Engineer: The target is the Rap1a immunity protein domain-containing protein from Comamonas.

Target sequence: MKTFISILMLLACGAVAAQPAPKLNERLLRAALEDSLKDADSAKFKNIRYKPSEVGLWKMCGQVNAKNGYGAYSGFERFIGFAIKNQGEPLQYLVLSIGEAAESLCAKDGLN

Starting nanobody, numbered sequentially along the chain: EVQLVESGGGLVQAGGSLRLSCVASGITSSEFYLAWYRQPPGNERDWVATISKRKINYADSVKGRFTVSRDNAKNTLYLQMNSLEPEDTATYYCWDMLSEIWGQGTLVTVSS

The two are predicted to dock like this:
């Protein structure tokens, strides 16, 4: 006697849990900030937060403090950008904004 | 409301070139932050390129062959595609990074 086991495949396409953001690479992030900061090589970071966006993209918010034109650190500023990682390709960063606009955009996404 | 309209797709032989356009409306910033994605037939969308203030990032698979540019007066983003290969066959989408709005896409077919 064969017992019919109805395999109810619940296609819970549970949204695949958001893939983890790439590990932070500060050297690459400093390079992405070179056209936005006076001394990107001096940049210090804190409170880096991520939100998945599209395939291969994570919205990224954080704080950056770099030396100004007088060689002095003057405080942390908010920045917003993206981490970009296609399968089989190297990590890249794109910085959209630093300062007041970044504060507003990061707060909108709960990443402040 | 942000709206994006892609155009310029078509049939081209391998080694050929095409220029895609993405006309954006409803963007309130003096700058726009856009991405190109593509979806090969029967496959997931792949990231192609991003543009922000002064930085343009490319996927390795298109670097050196594809060039992004913009005309702020026309609110238009361009994708110049040179040295096209059959693997570049896809529907190409414009995506607004801030509003997360997609265009409807334009089909590019590269024949051998």
């Amino acid at each position: 006697m064969k017992t019919f086991i109805s395999i109810l495949m619940l296609l819970a396409c549970g949204a695949v849990a958001a893939q983890p953001a790439p590990k932070l690479n500060e050297r690459l992030l400093r390079a992405a900030l070179e056209d936005s900061l006076k001394d990107a090589d001096s940049a210090k970071f804190k409170n880096i937060r991520y939100k998945p966006s599209e395939v291969g993209l994570w919205k990224m918010c954080g704080q950056v403090n770099a030396k100004n034109g007088y060689g002095a650190y003057s405080g942390f500023e908010r920045f917003i950008g993206f981490a970009i990682k296609n399968q089989g390709e190297p990590l890249q960063y794109l910085v959209l904004s630093i300062g007041e606009a970044a504060e507003s955009l990061c707060a909108k996404d709960g990443l402040n | 409301e942000v709206q994006l309209v892609e155009s310029g797709g078509g049939l081209v032989q391998a080694g050929g070139s095409l220029r895609l356009s993405c006309v954006a409306s409803g963007i309130t910033s003096s700058e726009f932050y856009l991405a190109w994605y593509r979806q090969p037939p029967g496959n997931e969308r792949d990231w192609v390129a991003t543009i922000s203030k002064r930085k343009i990032n490319y996927a390795d698979s298109v670097k050196g062959r594809f060039t992004v540019s913009r005309d702020n007066a026309k609110n238009t983003l361009y994708l110049q595609m040179n040295s096209l290969e059959p693997e570049d066959t896809a529907t190409y989408y414009c995506w607004d990074m801030l509003s997360e709005i997609w265009g409807q896409g334009t089909l590019v077919t590269v024949s051998s």

Analyst: All structures and effects here are computed predictions, with no binding measurements behind them.

Engineer: The first candidate combines S52G in CDR2 with L98W in CDR3. Binder Ser52 rests on target Leu94, while binder Leu98 grazes target Leu96 and Leu105. How does the pair alter recognition?

Analyst: Predicted recognition is essentially unchanged, so the starting design remains the template. Gly52 nearly loses target Leu94, while Trp98 settles against target Leu105. The loss and gain may cancel.

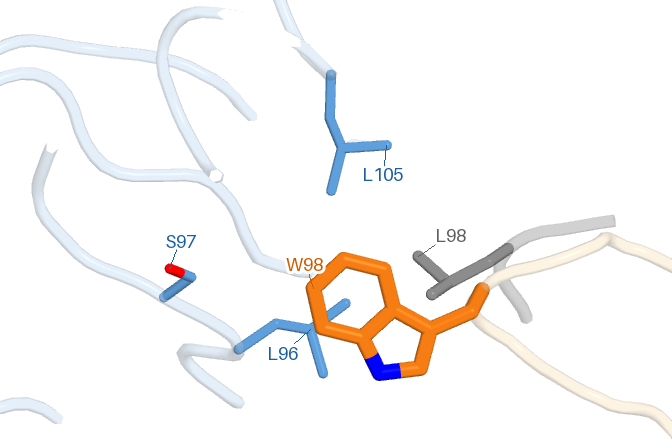
L98W, with the old side chain gray, the new one orange, and target Leu96, Ser97 and Leu105 blue. Each close-up shows one of several predicted models, with close polar atoms joined by dashes; the text follows the consensus of the predictions, so the two can differ.

Engineer: Binder Glu100 in CDR3 hydrogen-bonds to target Ser53. Would E100F be a step backward?

Analyst: No, the prediction is more like standing still, and the template stays. Phe100 lies against target Lys59 and Phe82, perhaps trading a polar contact for packing of similar worth.

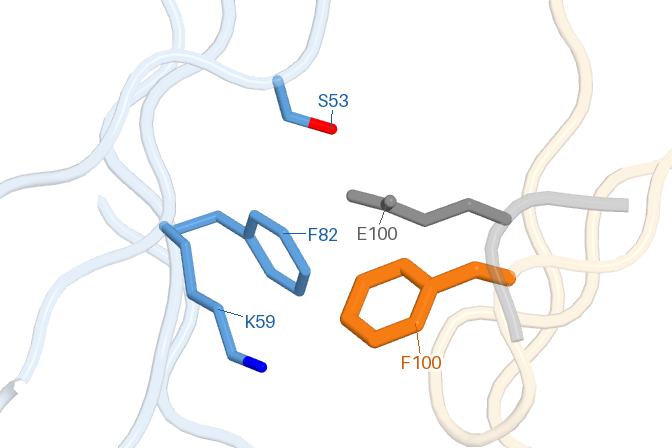
E100F beside target Ser53, Lys59 and Phe82.

Engineer: Binder Arg54 in CDR2 hardly reaches target Asp35, and binder Leu98 skims target Leu96 and Leu105. Can I order R54M with L98D without worrying about losing binding?

Analyst: Binding is predicted to hold steady, though neither edit is kept. The pose shifts, Met54 meets target Ser36, and Asp98 forms a salt bridge with target Lys108. Lost packing on target Glu54 may offset those gains.

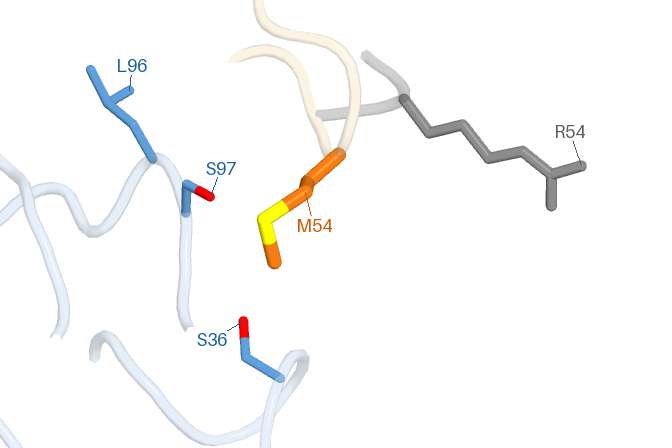
R54M near target Ser36, Leu96 and Ser97, with the old binder laid onto the new pose.

Engineer: Predict which way R54Y with N57W shifts affinity. In CDR2, Arg54 brushes target Asp35, and Asn57 hydrogen-bonds to target Gln92 and the backbone of target Tyr93.

Analyst: Upward; predicted affinity rises sharply, and this becomes the template. Tyr54 finds no lasting partner, but Trp57 covers target Leu94 and Leu96. Burying these hydrophobic strand residues under a broad ring is a plausible reason, although the two edits are not tested separately.

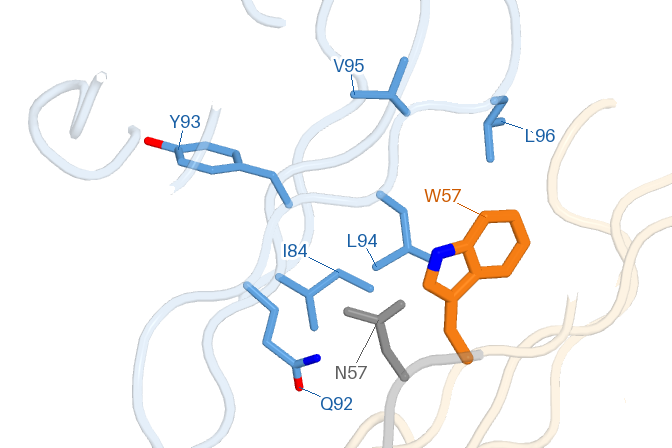
N57W among target Ile84, Gln92, Tyr93, Leu94, Val95 and Leu96.

Engineer: Binder Tyr58 in CDR2 lightly touches target Gln92, and Met97 in CDR3 leans on target Phe82. How do Y58K and M97V change recognition?

Analyst: Modelled recognition is about the same, so the template stands. Lys58 still grazes target Gln92, and Val97 still reaches target Phe82. Both seem to preserve what the old residues provide.

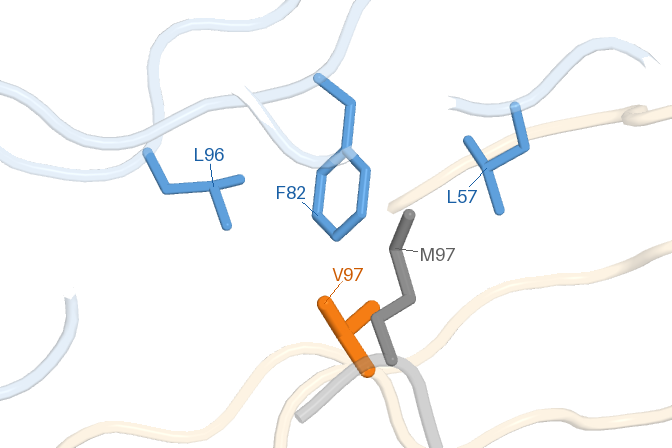
M97V with target Leu57, Phe82 and Leu96.

Engineer: Binder Thr50 in CDR2 sits against target Leu94, and in this template Glu100 forms a salt bridge with target Lys59. Would T50R with E100D set the binder back?

Analyst: Yes, predicted binding worsens, and both edits are dropped. In a shifted pose, Arg50 contacts target Leu57 and hydrogen-bonds to the target's Asn86 and Val55 backbone. The shorter Asp100 has no stable contact. A long, charged residue may fit poorly beside the target's leucines, and losing the salt bridge could add to the cost.

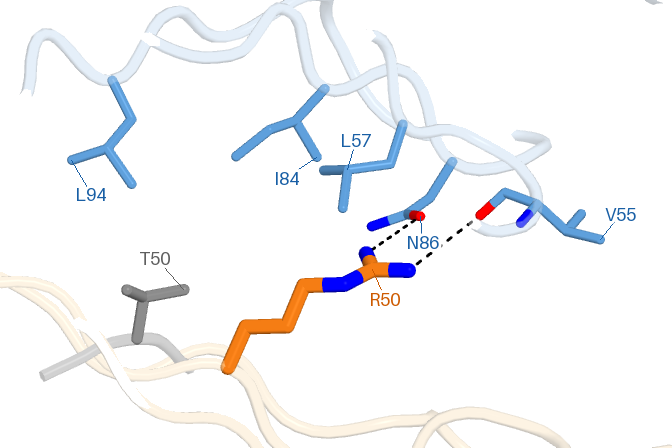
T50R among target Val55, Leu57, Ile84, Asn86 and Leu94.

Engineer: Binder Tyr58 only skims target Gln92. Is Y58F safe to order on its own?

Analyst: Binding is expected to hold steady, and the template is unchanged. Phe58 hydrogen-bonds to target Gln92 through its own backbone, so the tyrosine hydroxyl appears dispensable.

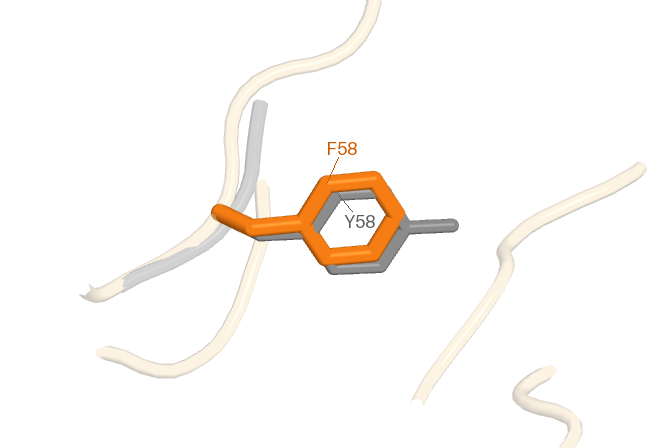
Y58F, with no target residue close enough to be drawn.

Engineer: Neither Phe32 in CDR1 nor Ser99 in CDR3 keeps a contact with the target. In which direction do F32A and S99L move affinity?

Analyst: Upward; computed affinity rises, and both edits join the template. Ala32 and Leu99 also lack steady contacts, but neighbouring binder Leu98 now rests on target Leu96. The effect may be indirect, through loop shape; the edited residues' own contacts don't explain it.

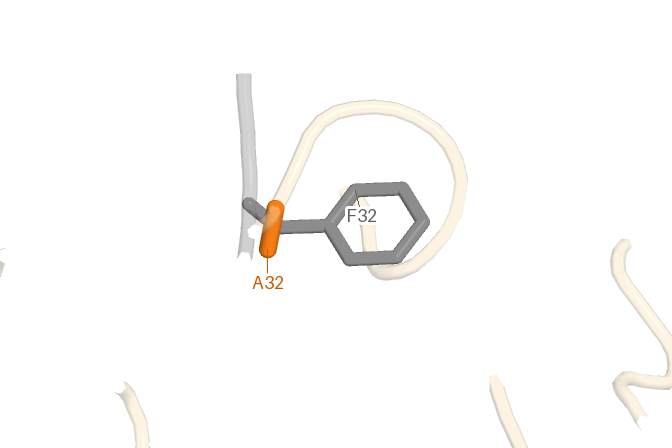
F32A, with no target residue near enough to show.

Engineer: Binder Tyr33 in CDR1 lies against target Leu96 and hydrogen-bonds to its backbone, while binder Tyr58 brushes target Gln92. What do Y33G and Y58G do to recognition?

Analyst: Predicted recognition worsens, so the template stays. Gly33 scarcely reaches target Leu96, though Gly58 makes a backbone hydrogen bond to target Gln92. Binder Lys55 also loses its salt bridge with target Asp35. Lost packing at position 33 probably matters, and two glycines may loosen the binder.

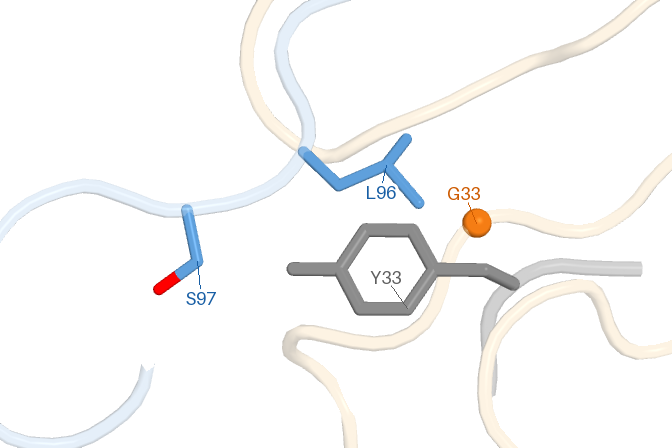
Y33G beside target Leu96 and Ser97.

Engineer: Would Y33N with T50Y be a step backward? Binder Tyr33 has its packing and hydrogen bond with target Leu96, and binder Thr50 touches target Leu94.

Analyst: Yes, predicted binding worsens greatly, and neither edit is kept. Asn33 still contacts target Leu96, without the hydrogen bond. Tyr50 spreads across target Leu57, Ile84 and Leu94, but framework Trp47 loses its backbone hydrogen bond to target Asn86 and its packing on target Gln92. Extra bulk at position 50 may disturb neighbouring contacts.

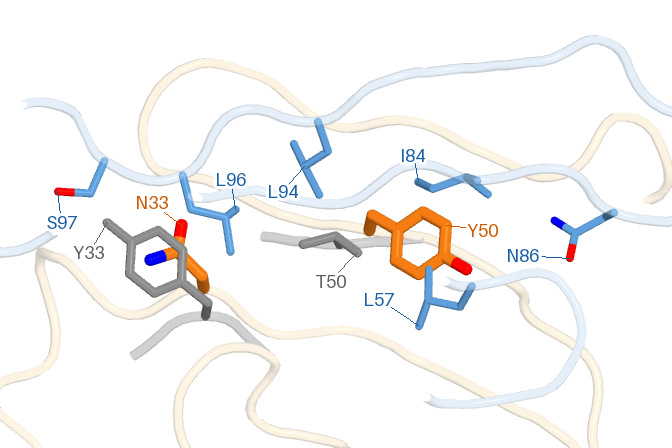
T50Y and Y33N with target Leu57, Ile84, Asn86, Leu94 and Leu96.

Engineer: In CDR3, Met97 presses on target Phe82 and Leu98 on target Leu96. Can I order M97W with L98Q without risking binding?

Analyst: No, binding is predicted to drop, so the template stands. Trp97 reaches target Lys59, Ile80, Phe82 and Leu96, while Gln98 only grazes target Leu105. The larger ring's contacts may not repay the loss of leucine packing, though either edit could be responsible.

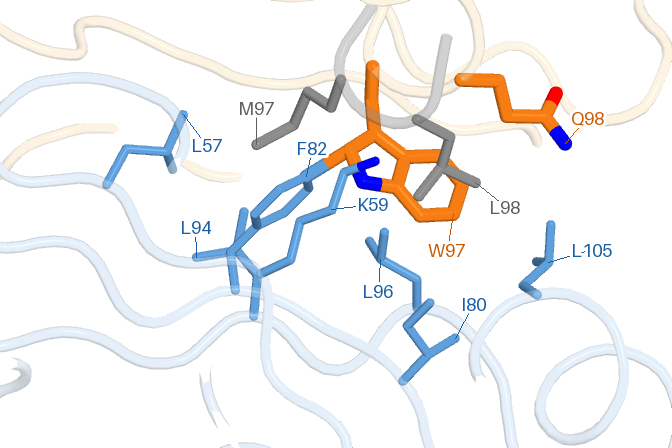
M97W and L98Q near target Lys59, Ile80, Phe82, Leu96 and Leu105.

Engineer: Binder Trp57 covers target Leu94 and Leu96, and binder Glu100 pairs with target Lys59. Predict the direction of affinity for W57Y with E100L.

Analyst: Neither direction; predicted affinity is about level, and the template stays. Tyr57 lies against target Ala32 and Leu94 and hydrogen-bonds to the backbones of target Ala32 and Val95. Leu100 just brushes target Ser53. This suggests that another aromatic can serve at position 57 and that the salt bridge is not essential.

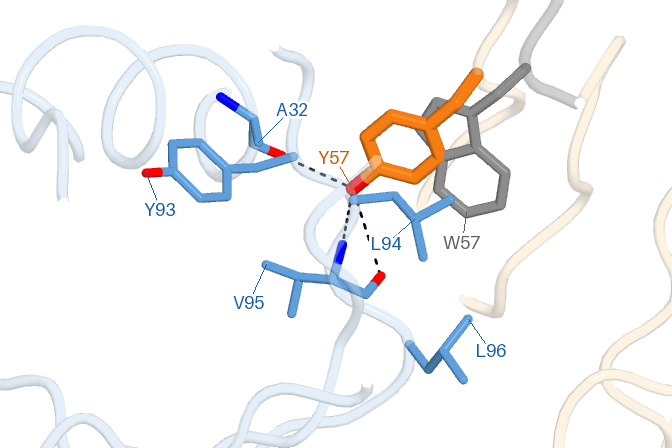
W57Y with target Ala32, Tyr93, Leu94, Val95 and Leu96.

Engineer: Binder Thr50 contacts target Leu94, and binder Met97 contacts target Phe82. How do T50K and M97V alter recognition?

Analyst: Predicted recognition becomes far worse, and the edits are discarded. No reliable bound arrangement emerges, so there are no contacts to interpret. Since M97V is tolerated alongside Y58K, suspicion falls on Lys50, which would bring length and charge to a hydrophobic patch.

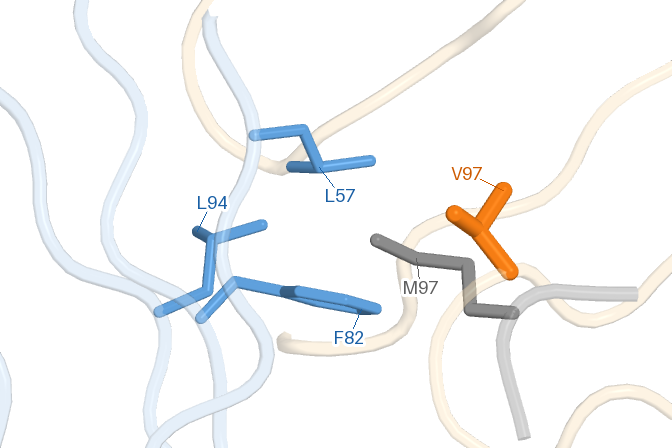
M97V with target Leu57, Phe82 and Leu94.

Engineer: Binder Tyr33 still rests on target Leu96 and bonds to its backbone. Would Y33V alone be a step backward?

Analyst: No, it is a predicted step forward and becomes the template. Val33 gives up the hydrogen bond but stays against target Leu96. Elsewhere, binder Lys55 gains a hydrogen bond to target Ser36, while binder Asp60 loses contacts with target Glu89 and Pro90. A compact hydrophobic side chain seems to suit the target's leucine, whereas glycine offers no side chain and asparagine is polar.

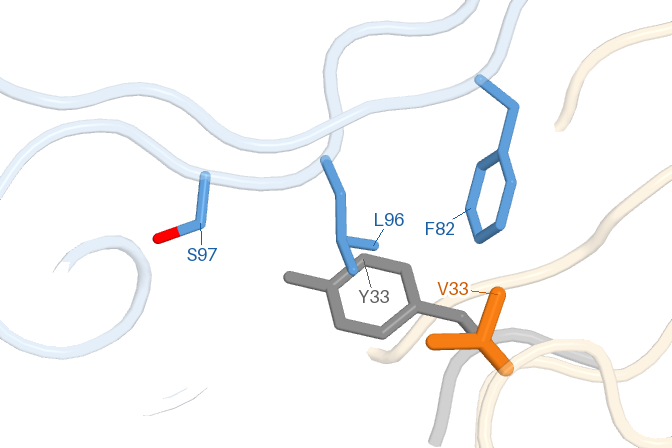
Y33V beside target Phe82, Leu96 and Ser97.

Engineer: Lys55 in CDR2 forms a salt bridge with target Asp35 and a hydrogen bond to target Ser36. Binder Leu98 sits on target Leu96, its backbone bonding to target Lys59. Can I order K55D with L98F without losing binding?

Analyst: Binding is expected to hold, though the template stays. Asp55 loses contact, as one might expect near another aspartate, while Phe98 nestles against target Ile80, Phe82 and Leu96. The added packing may compensate, or the lysine's contacts may contribute little.

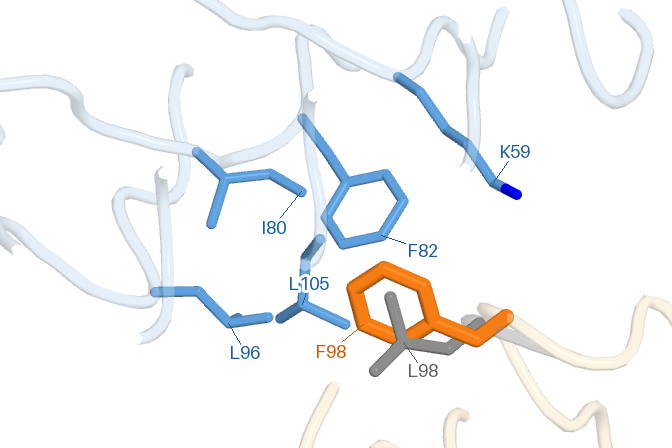
L98F among target Lys59, Ile80, Phe82, Leu96 and Leu105.

Engineer: Binder Tyr58 grazes target Gln92, and binder Leu98 engages target Lys59 and Leu96. Which way do Y58W and L98A shift affinity?

Analyst: Downward; predicted affinity falls steeply, and neither edit is kept. Trp58 makes a backbone hydrogen bond to target Gln92, but Ala98 loses target Leu96 and hardly reaches target Lys59. Position 98 tolerates aspartate earlier, when only loosely engaged, so it may matter more once seated against the target. A cost from the bulky Trp58 is also possible.

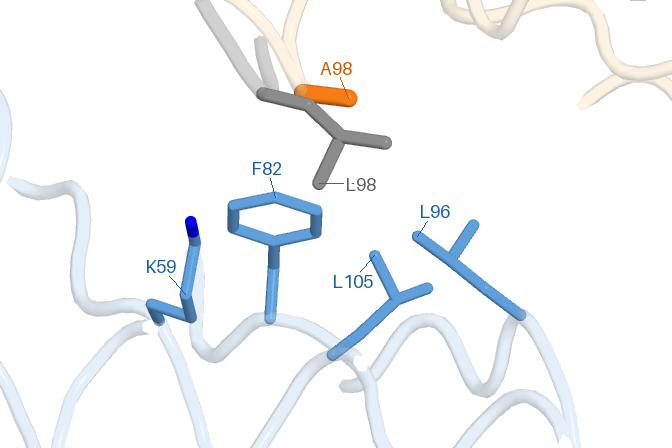
L98A near target Lys59, Phe82, Leu96 and Leu105.

Engineer: Which design is best overall?

Analyst: The template carrying F32A, Y33V, R54Y, N57W and S99L, which is predicted to be far better than the start and has a confidently modelled interface.

Its sequence: EVQLVESGGGLVQAGGSLRLSCVASGITSSEAVLAWYRQPPGNERDWVATISKYKIWYADSVKGRFTVSRDNAKNTLYLQMNSLEPEDTATYYCWDMLLEIWGQGTLVTVSS

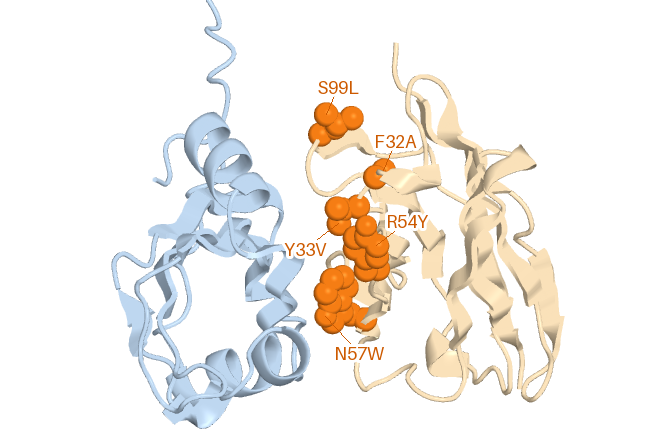
The whole final complex, with the target pale blue, the binder pale orange and side chains that differ from the start as orange spheres.

Engineer: What does this target want from a binder?

Analyst: The predictions favor hydrophobic cover over the target's strands. Binder Thr50 and Trp57 meet target Leu94, binder Val33 and Leu98 meet target Leu96, and binder Met97 meets target Leu57 and Phe82. Framework Trp47 extends that cover to target Ile84, while binder Trp95 and Trp102 lie against target Glu54. The polar contacts of binder Lys55 and Glu100 appear more replaceable.

On the binder, they favor an aromatic at 57, a compact hydrophobic residue at 33, small threonine at 50, methionine or valine at 97, and leucine or phenylalanine at 98. They disfavor bulky or positively charged residues at 50, glycine or asparagine at 33, and small or polar residues at 98 once it rests on the target. Those warnings come from paired edits, so each remains an inference.